# Side-chain changes in a minibinder against thioredoxin domain-containing protein 17

The starting design is a 63-residue helical minibinder that lies against the C-terminal region of thioredoxin domain-containing protein 17, from jawed vertebrates. All structures and outcomes described here are predictions from a model, and none has been checked by experiment.

Target sequence: MARYEEVSVSGFEEFHRAVEQHNGKTIFAYFTGSKDAGGKSWCPDCVQAEPVVREGLKHISEGCVFIYCQVGEKPYWKDPNNDFRKNLKVTAVPTLLKYGTPQKLVESECLQANLVEMLFSED

Starting binder sequence: QKEEEYWELLLYFFREFLKELKKGGSEEELEFIAEIIAKNDEEMRDYFLKKFKKFLKKIKKRQ

In silico complex, binder last:
């Protein structure tokens, strides 16, 4: 049995809907560069951090939600007015955060297994 | 916002603590850091110790 629910989304609209569908639950989100048709990500740092984040999920609490969010193509991501920057203040990838709180890890912080575990830990 | 400032400071102190733990550091160093924080902000001290103590319990259980 899974201890948590995982949701994979692409783009801000899908992310927003996923958050709404899980209103009232503790939500963690991982923002990563989108993959092309061949499965290649434009964000090498995101690819490197993903297994560290995945290992950290073993520490997540029962009933939490983990949203895996592809942020879109690189040109969209570099637009300073994209929806992630405007609405979530997510300005770097990779980013792992606890939704609705200021608790987040950005870029190389996502490579630090102990920081990832601390983020997933209960308050 | 205070919560954002507390989170950033927590990340800073946690990284410093992990560096000291690798060198054979102790819980005494955590208490010293908490005392320094307490002189400047009691809420920050409480936030730091609350979150960090839970994590330390988890690490000790793994040993």

The binder engages the target through helices 1 and 3. In helix 1, Glu3 and Glu4 rest against target Pro102. Trp7 lies among target Pro102, Gln103, Lys104, Met118 and Leu119 and hydrogen-bonds to the Lys104 backbone. Binder Leu10, Leu11, Phe14 and Leu18 continue this nonpolar face across target Leu105, Asn114, Leu115 and Met118, while Arg15 pairs with target Glu109. In helix 3, Phe55 covers target Asn114 and Glu117, and Lys51 and Arg62 form salt bridges with target Asp123 and Glu117, respectively.

Each variant is built from the running best, initially this design, and compared with it.

## Y47F

The Y47F variant, set against the running best, is predicted to be an equivalent binder. Tyr47, in binder helix 3, only grazes target Gln103, and phenylalanine does the same. The hydroxyl group therefore appears dispensable. The change is not carried forward.

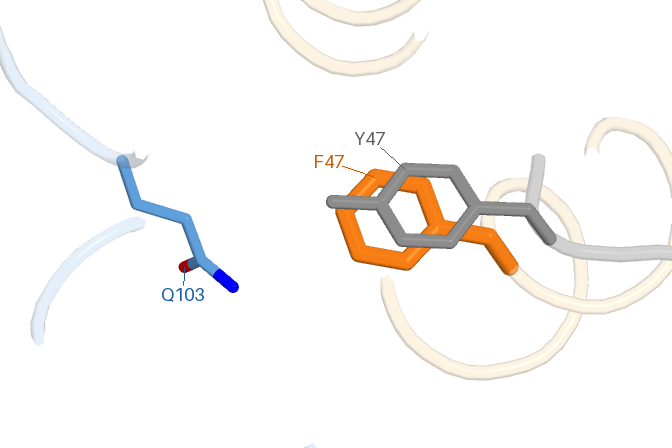
Y47F beside target Gln103, with the old side chain in gray, the new one in orange and the target's residues in blue. Dashes in these pictures mark polar contacts in a single prediction; the text follows the consensus of the predictions, so the two can differ.

## Y47H and K51W

Together, Y47H and K51W are predicted to reduce binding. Binder Tyr47 has little contact to lose, but Lys51 hydrogen-bonds to target Gln103 and the backbones of Met118 and Ser121, besides pairing with Asp123. The variant cannot be placed reliably on the target. A bulky, uncharged tryptophan may fit this polar site poorly, although the effects of the two changes cannot be separated. Both are discarded.

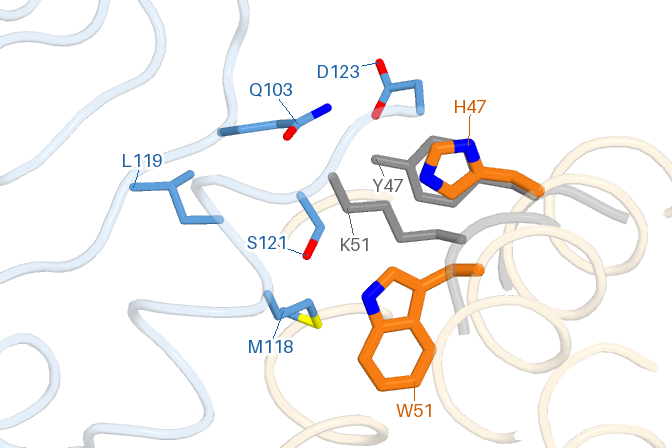
K51W and Y47H, laid onto the earlier design's pose, with target Gln103, Met118, Leu119, Ser121 and Asp123.

## L11Y

If L11Y is made, binding is expected to be poorer. Leu11 sits in the middle of the binding face of helix 1, against Leu105 on a target strand. With tyrosine, the model finds no dependable binding arrangement, which suggests that the space is too confined for a large ring with a polar tip. Leucine stays.

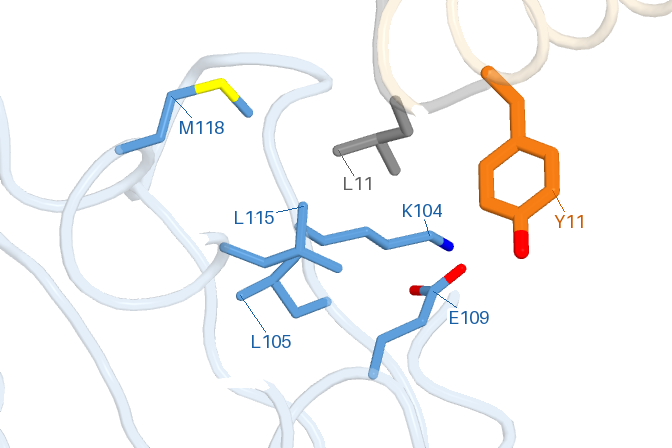
L11Y, laid onto the earlier design's pose, with target Lys104, Leu105, Glu109, Leu115 and Met118.

## E4S

Judged against the running best, E4S confers no change in predicted binding. Serine, near the start of binder helix 1, leans on target Pro102 as glutamate does. Proline offers no charge to pair with, which may explain why the carboxylate is not missed. Glu4 is retained.

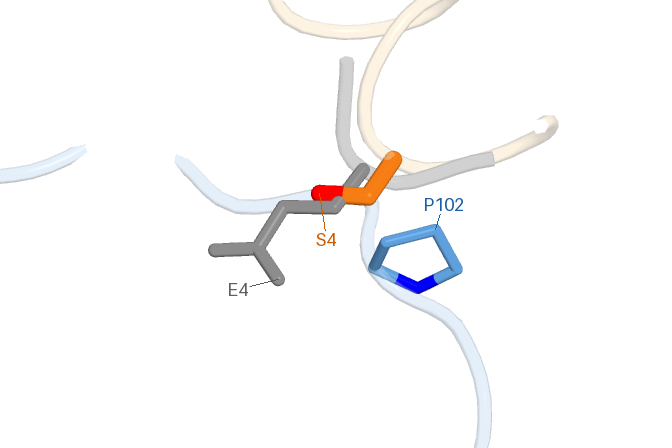
E4S next to target Pro102.

## E3I and Y47N

In the model, the variant with E3I and Y47N seems to bind less strongly than the running best. Binder Glu3 originally touches target Pro102, and Tyr47 brushes Gln103. The variant's position on the target is too uncertain to assign new contacts, and this pairing cannot show which change is responsible. Neither is kept.

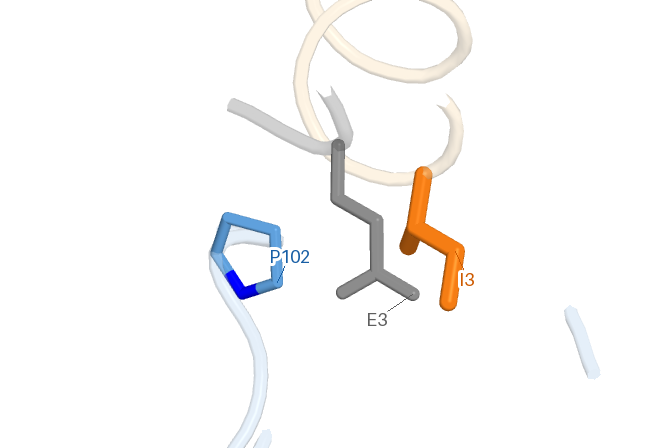
E3I with target Pro102.

## K22E and F52M

K22E and F52M, applied together, yield a tighter predicted binder. Neither position 22 in binder helix 1 nor position 52 in helix 3 touches the target consistently, before or after. Elsewhere, binder Arg62 gains a hydrogen bond to target His59, while Trp7 loses contact with Pro102 and Lys51 loses its bonds to the Met118 and Ser121 backbones.

These contacts do not readily explain the gain. An altered surface charge or a resettling of the binder's helices could contribute, but neither change can be credited alone. The pair is carried forward in the new running best.

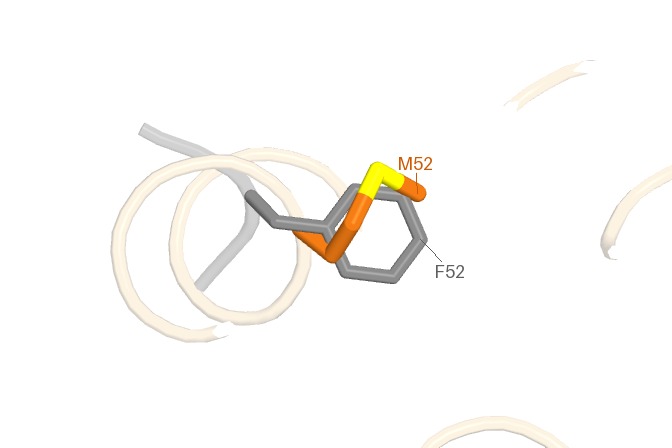
F52M, with no target residue close enough to be drawn.

## R15V

Set against the new running best, the R15V variant is an equivalent binder in the prediction. Position 15 of helix 1 trades a salt bridge with target Glu109 for nonpolar contact with Leu115, and binder Phe55 loses touch with target Asn114. The new packing may roughly repay the lost charge pair. Arg15 remains.

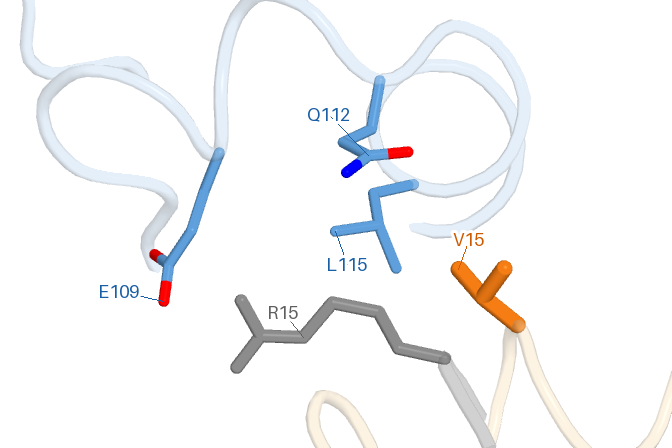
R15V among target Glu109, Gln112 and Leu115.

## E4D and F14T

The predicted effect of E4D with F14T is reduced binding. Binder Asp4 preserves the contact with target Pro102. In mid-helix 1, Phe14 spans target Asn114, Leu115 and Met118, whereas threonine reaches only the latter two. Both new residues favor a helix less than those they replace, so either could contribute. The pair is dropped.

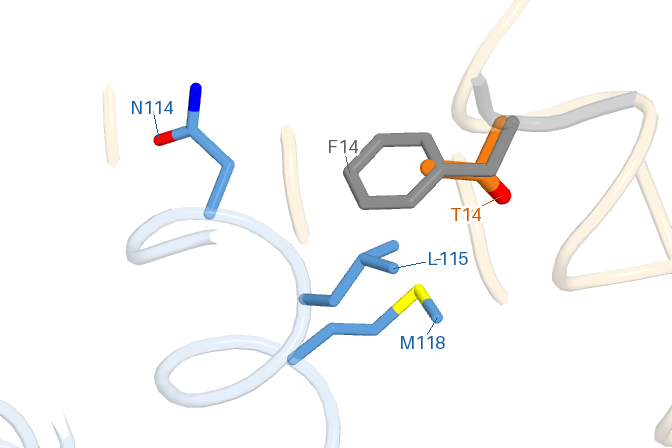
F14T facing target Asn114, Leu115 and Met118.

## Q1S

With Q1S, binding is likely to be comparable, according to the model. Neither residue at the binder's N-terminus makes lasting contact with the target. Binder Trp7 regains contact with target Pro102, and Lys51 with Met118, without evident benefit. Gln1 is left in place.

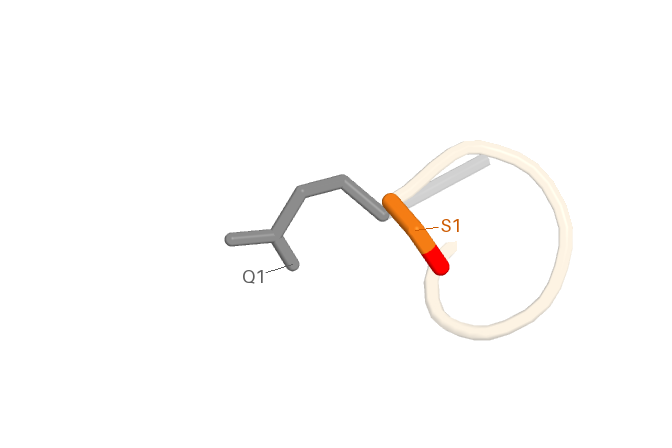
Q1S, with no target residue near enough to be shown.

## R15T

Judged against the running best, R15T leaves predicted binding essentially unchanged. Like valine, threonine at binder position 15 gives up the salt bridge to target Glu109 and settles against Leu115. The two results suggest that this position can use either a charged or a nonpolar partner. The change is not adopted.

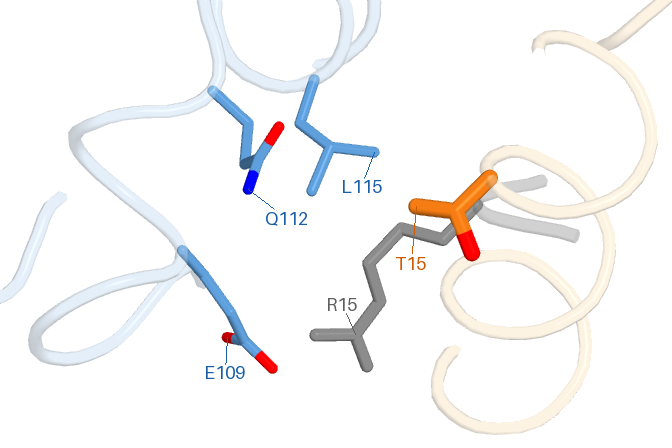
R15T with target Glu109, Gln112 and Leu115.

## E3I

The variant with E3I alone appears, in the model, to bind less strongly than the running best. Binder Glu3 by now only skims target Pro102, and isoleucine has no persistent contact at all. So faint a contact seems an incomplete explanation; glutamate may also stabilize the start of helix 1, where negative charge suits the helix dipole. Glu3 stays.

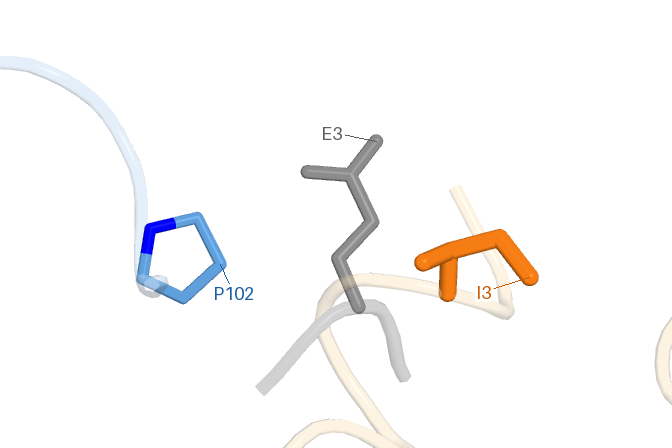
E3I near target Pro102.

## L10I

Applied to this binder, L10I yields a looser predicted complex. Both isomers, in helix 1, lie against target Met118. Binder Tyr47 gains a hydrogen bond to target Gln103, and Lys51 gains packing and a backbone hydrogen bond with Met118, but Arg62 loses its bond to His59. Added contacts thus need not signal improvement. Isoleucine branches close to the backbone and may fit less comfortably here, and it is not kept.

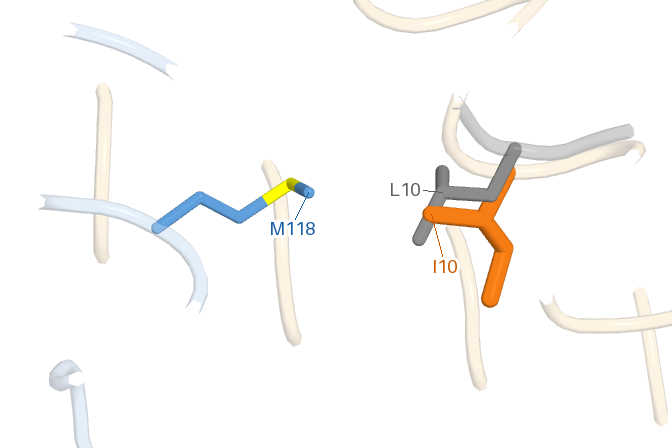
L10I against target Met118.

## L18V and F55E

The variant carrying L18V and F55E is a weaker predicted binder than the running best. In helix 1, the shorter Val18 scarcely reaches target Asn114, on which leucine rests. In helix 3, Phe55 covers target Asn114, Glu117 and Met118, while glutamate retains only Met118. Binder Lys58 gains a salt bridge to target Glu117, and Arg62 loses its bond to His59. Thinner packing and a new negative charge near Glu117 are both plausible causes. Both changes are set aside.

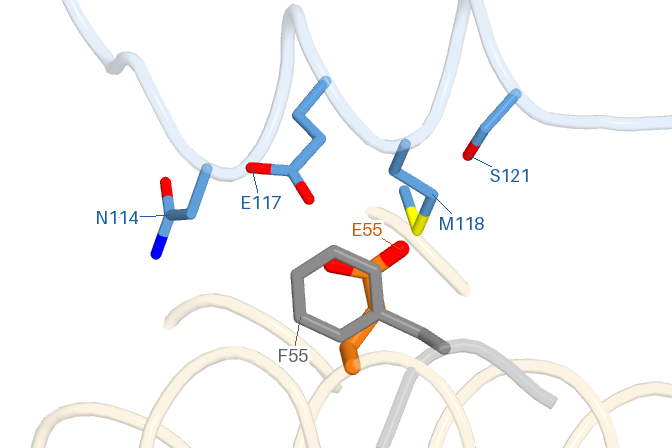
F55E with target Asn114, Glu117, Met118 and Ser121.

## E3R

E3R is computed to reduce binding. Arginine at binder position 3 grazes target Pro102 much as glutamate does, while the distant bond from binder Arg62 to target His59 disappears. The local contacts say little, but the losses with both isoleucine and arginine are consistent with a preference for negative charge at this end of the helix. Glutamate is again retained.

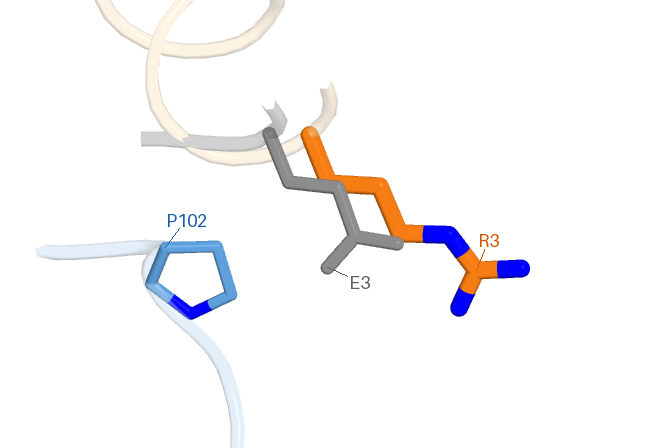
E3R beside target Pro102.

## F14V

If F14V is made, the model expects poorer binding. Valine at binder position 14 keeps contact with target Leu115 and Met118 but not Asn114, as threonine did. Binder Trp7 recovers target Pro102, and Arg62 loses its bond to His59. Valine and threonine share a branch next to the backbone, which may sit awkwardly at this point in the helix. The change is not taken up.

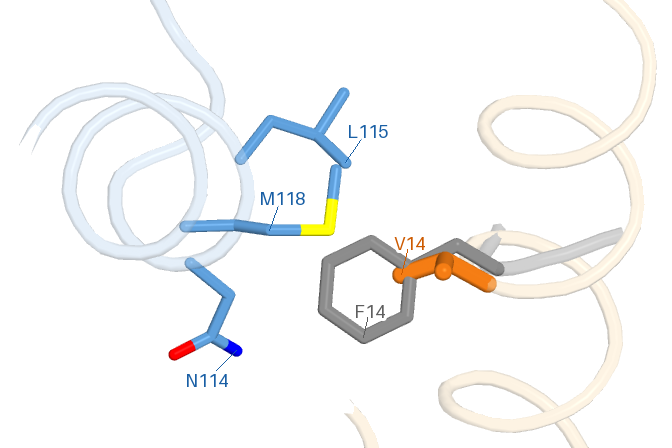
F14V opposite target Asn114, Leu115 and Met118.

## K51L

Judged against the running best, K51L confers diminished binding in the prediction. Binder Lys51 only brushes target Gln103 at this stage, yet with leucine no reliable complex emerges. As with the tryptophan-containing variant, one possible reason is the loss of positive charge near the target's acidic tail, Glu122 and Asp123. Lysine stays.

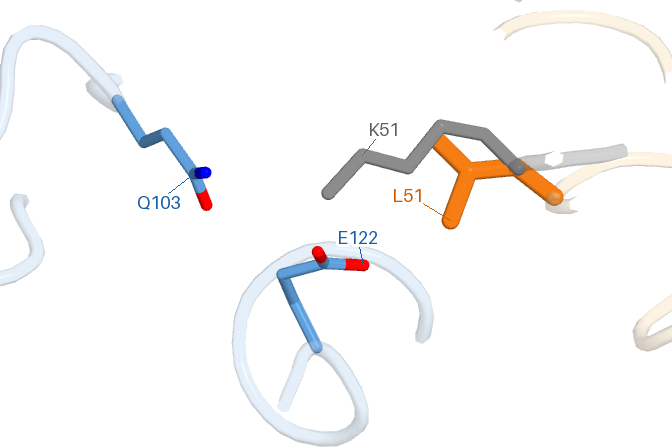
K51L, laid onto the earlier design's pose, with target Gln103 and Glu122.

## F14A

The F14A variant seems, by computation, to bind more strongly than the running best. Where phenylalanine spans target Asn114, Leu115 and Met118, alanine only just reaches Met118. Binder Trp7 loses packing with target Lys104 and Met118, and Phe55 with Asn114, while Arg62 gains packing against His59.

The contacts alone do not account for the improvement. Alanine strongly favors a helix and may let the binder seat with less strain. Valine and threonine also remove the ring, but their branching may outweigh any such relief. F14A joins the running best.

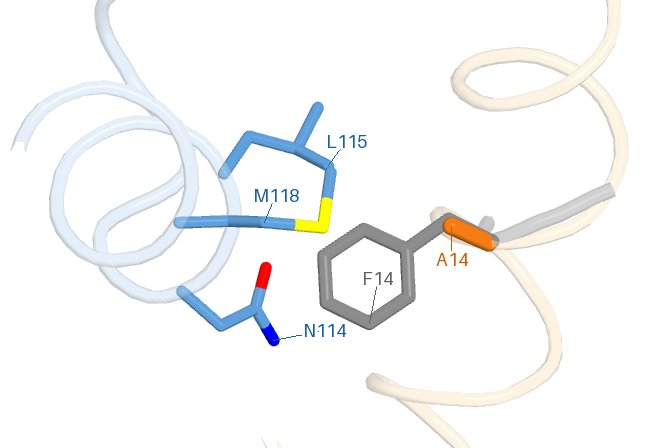
F14A with target Asn114, Leu115 and Met118.

## L11V

L11V, applied to the Ala14 design, yields a tighter predicted binder. Binder Leu11 contacts target Leu105, whereas the shorter valine meets Glu109 and Leu115 as well. Binder Arg15 gains hydrogen bonds to the side chain and backbone of target Ser108, although Arg62 loses its bond to His59. A compact residue may let helix 1 settle closer, which would also fit the poorer result with tyrosine. The change is carried forward.

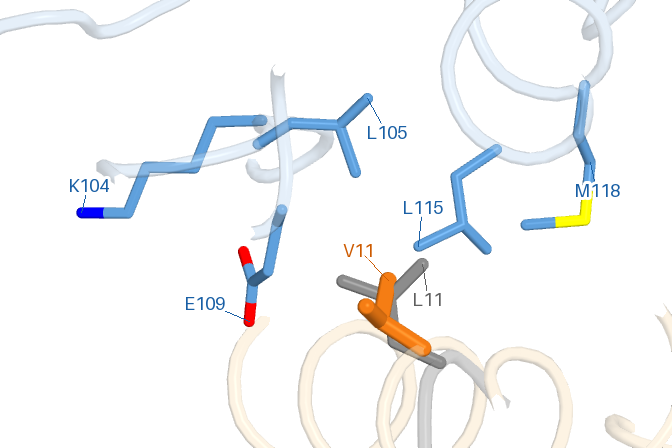
L11V among target Lys104, Leu105, Glu109, Leu115 and Met118.

## The resulting design

The best design overall combines L11V, F14A, K22E and F52M. It is predicted to bind far better than the start, and its interface is modelled with confidence.

Final binder sequence: QKEEEYWELLVYFAREFLKELEKGGSEEELEFIAEIIAKNDEEMRDYFLKKMKKFLKKIKKRQ

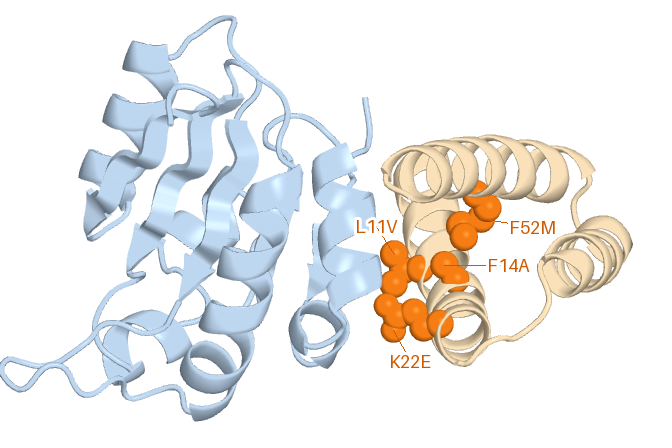
The whole final complex, with the target in pale blue, the binder in pale orange and the side chains that differ from the start as orange spheres.

## What the target wants from a binder

The predictions favor a nonpolar face on helix 1, laid across target Leu105, Leu115 and Met118, with leucine at binder position 10, compact valine at 11 and alanine at 14. Valine at 11 is examined only alongside Ala14 and may depend on it. Binder Trp7, never varied, appears to anchor one end by hydrogen-bonding to the target Lys104 backbone. Leu18 and Phe55 cover target Asn114, Glu117 and Met118, and are supported only as a pair.

Around this face, the modelled interface relies on positive charge in helix 3: binder Lys51 pairs with target Glu122, Lys54 with Asp123 and Arg62 with Glu117. Of these, only Lys51 is probed directly. Binder Arg15 ends up bonding to target Ser108 and Gln112, although earlier designs tolerate valine or threonine there. Away from the center, the predictions favor Glu3 and the Glu22 and Met52 pair, and tolerate Ser1, Ser4 and Phe47.

They argue against a large ring at binder position 11, branching next to the backbone at 10 or 14, isoleucine or arginine at 3, a nonpolar replacement for Lys51, and shortening Leu18 while making position 55 acidic.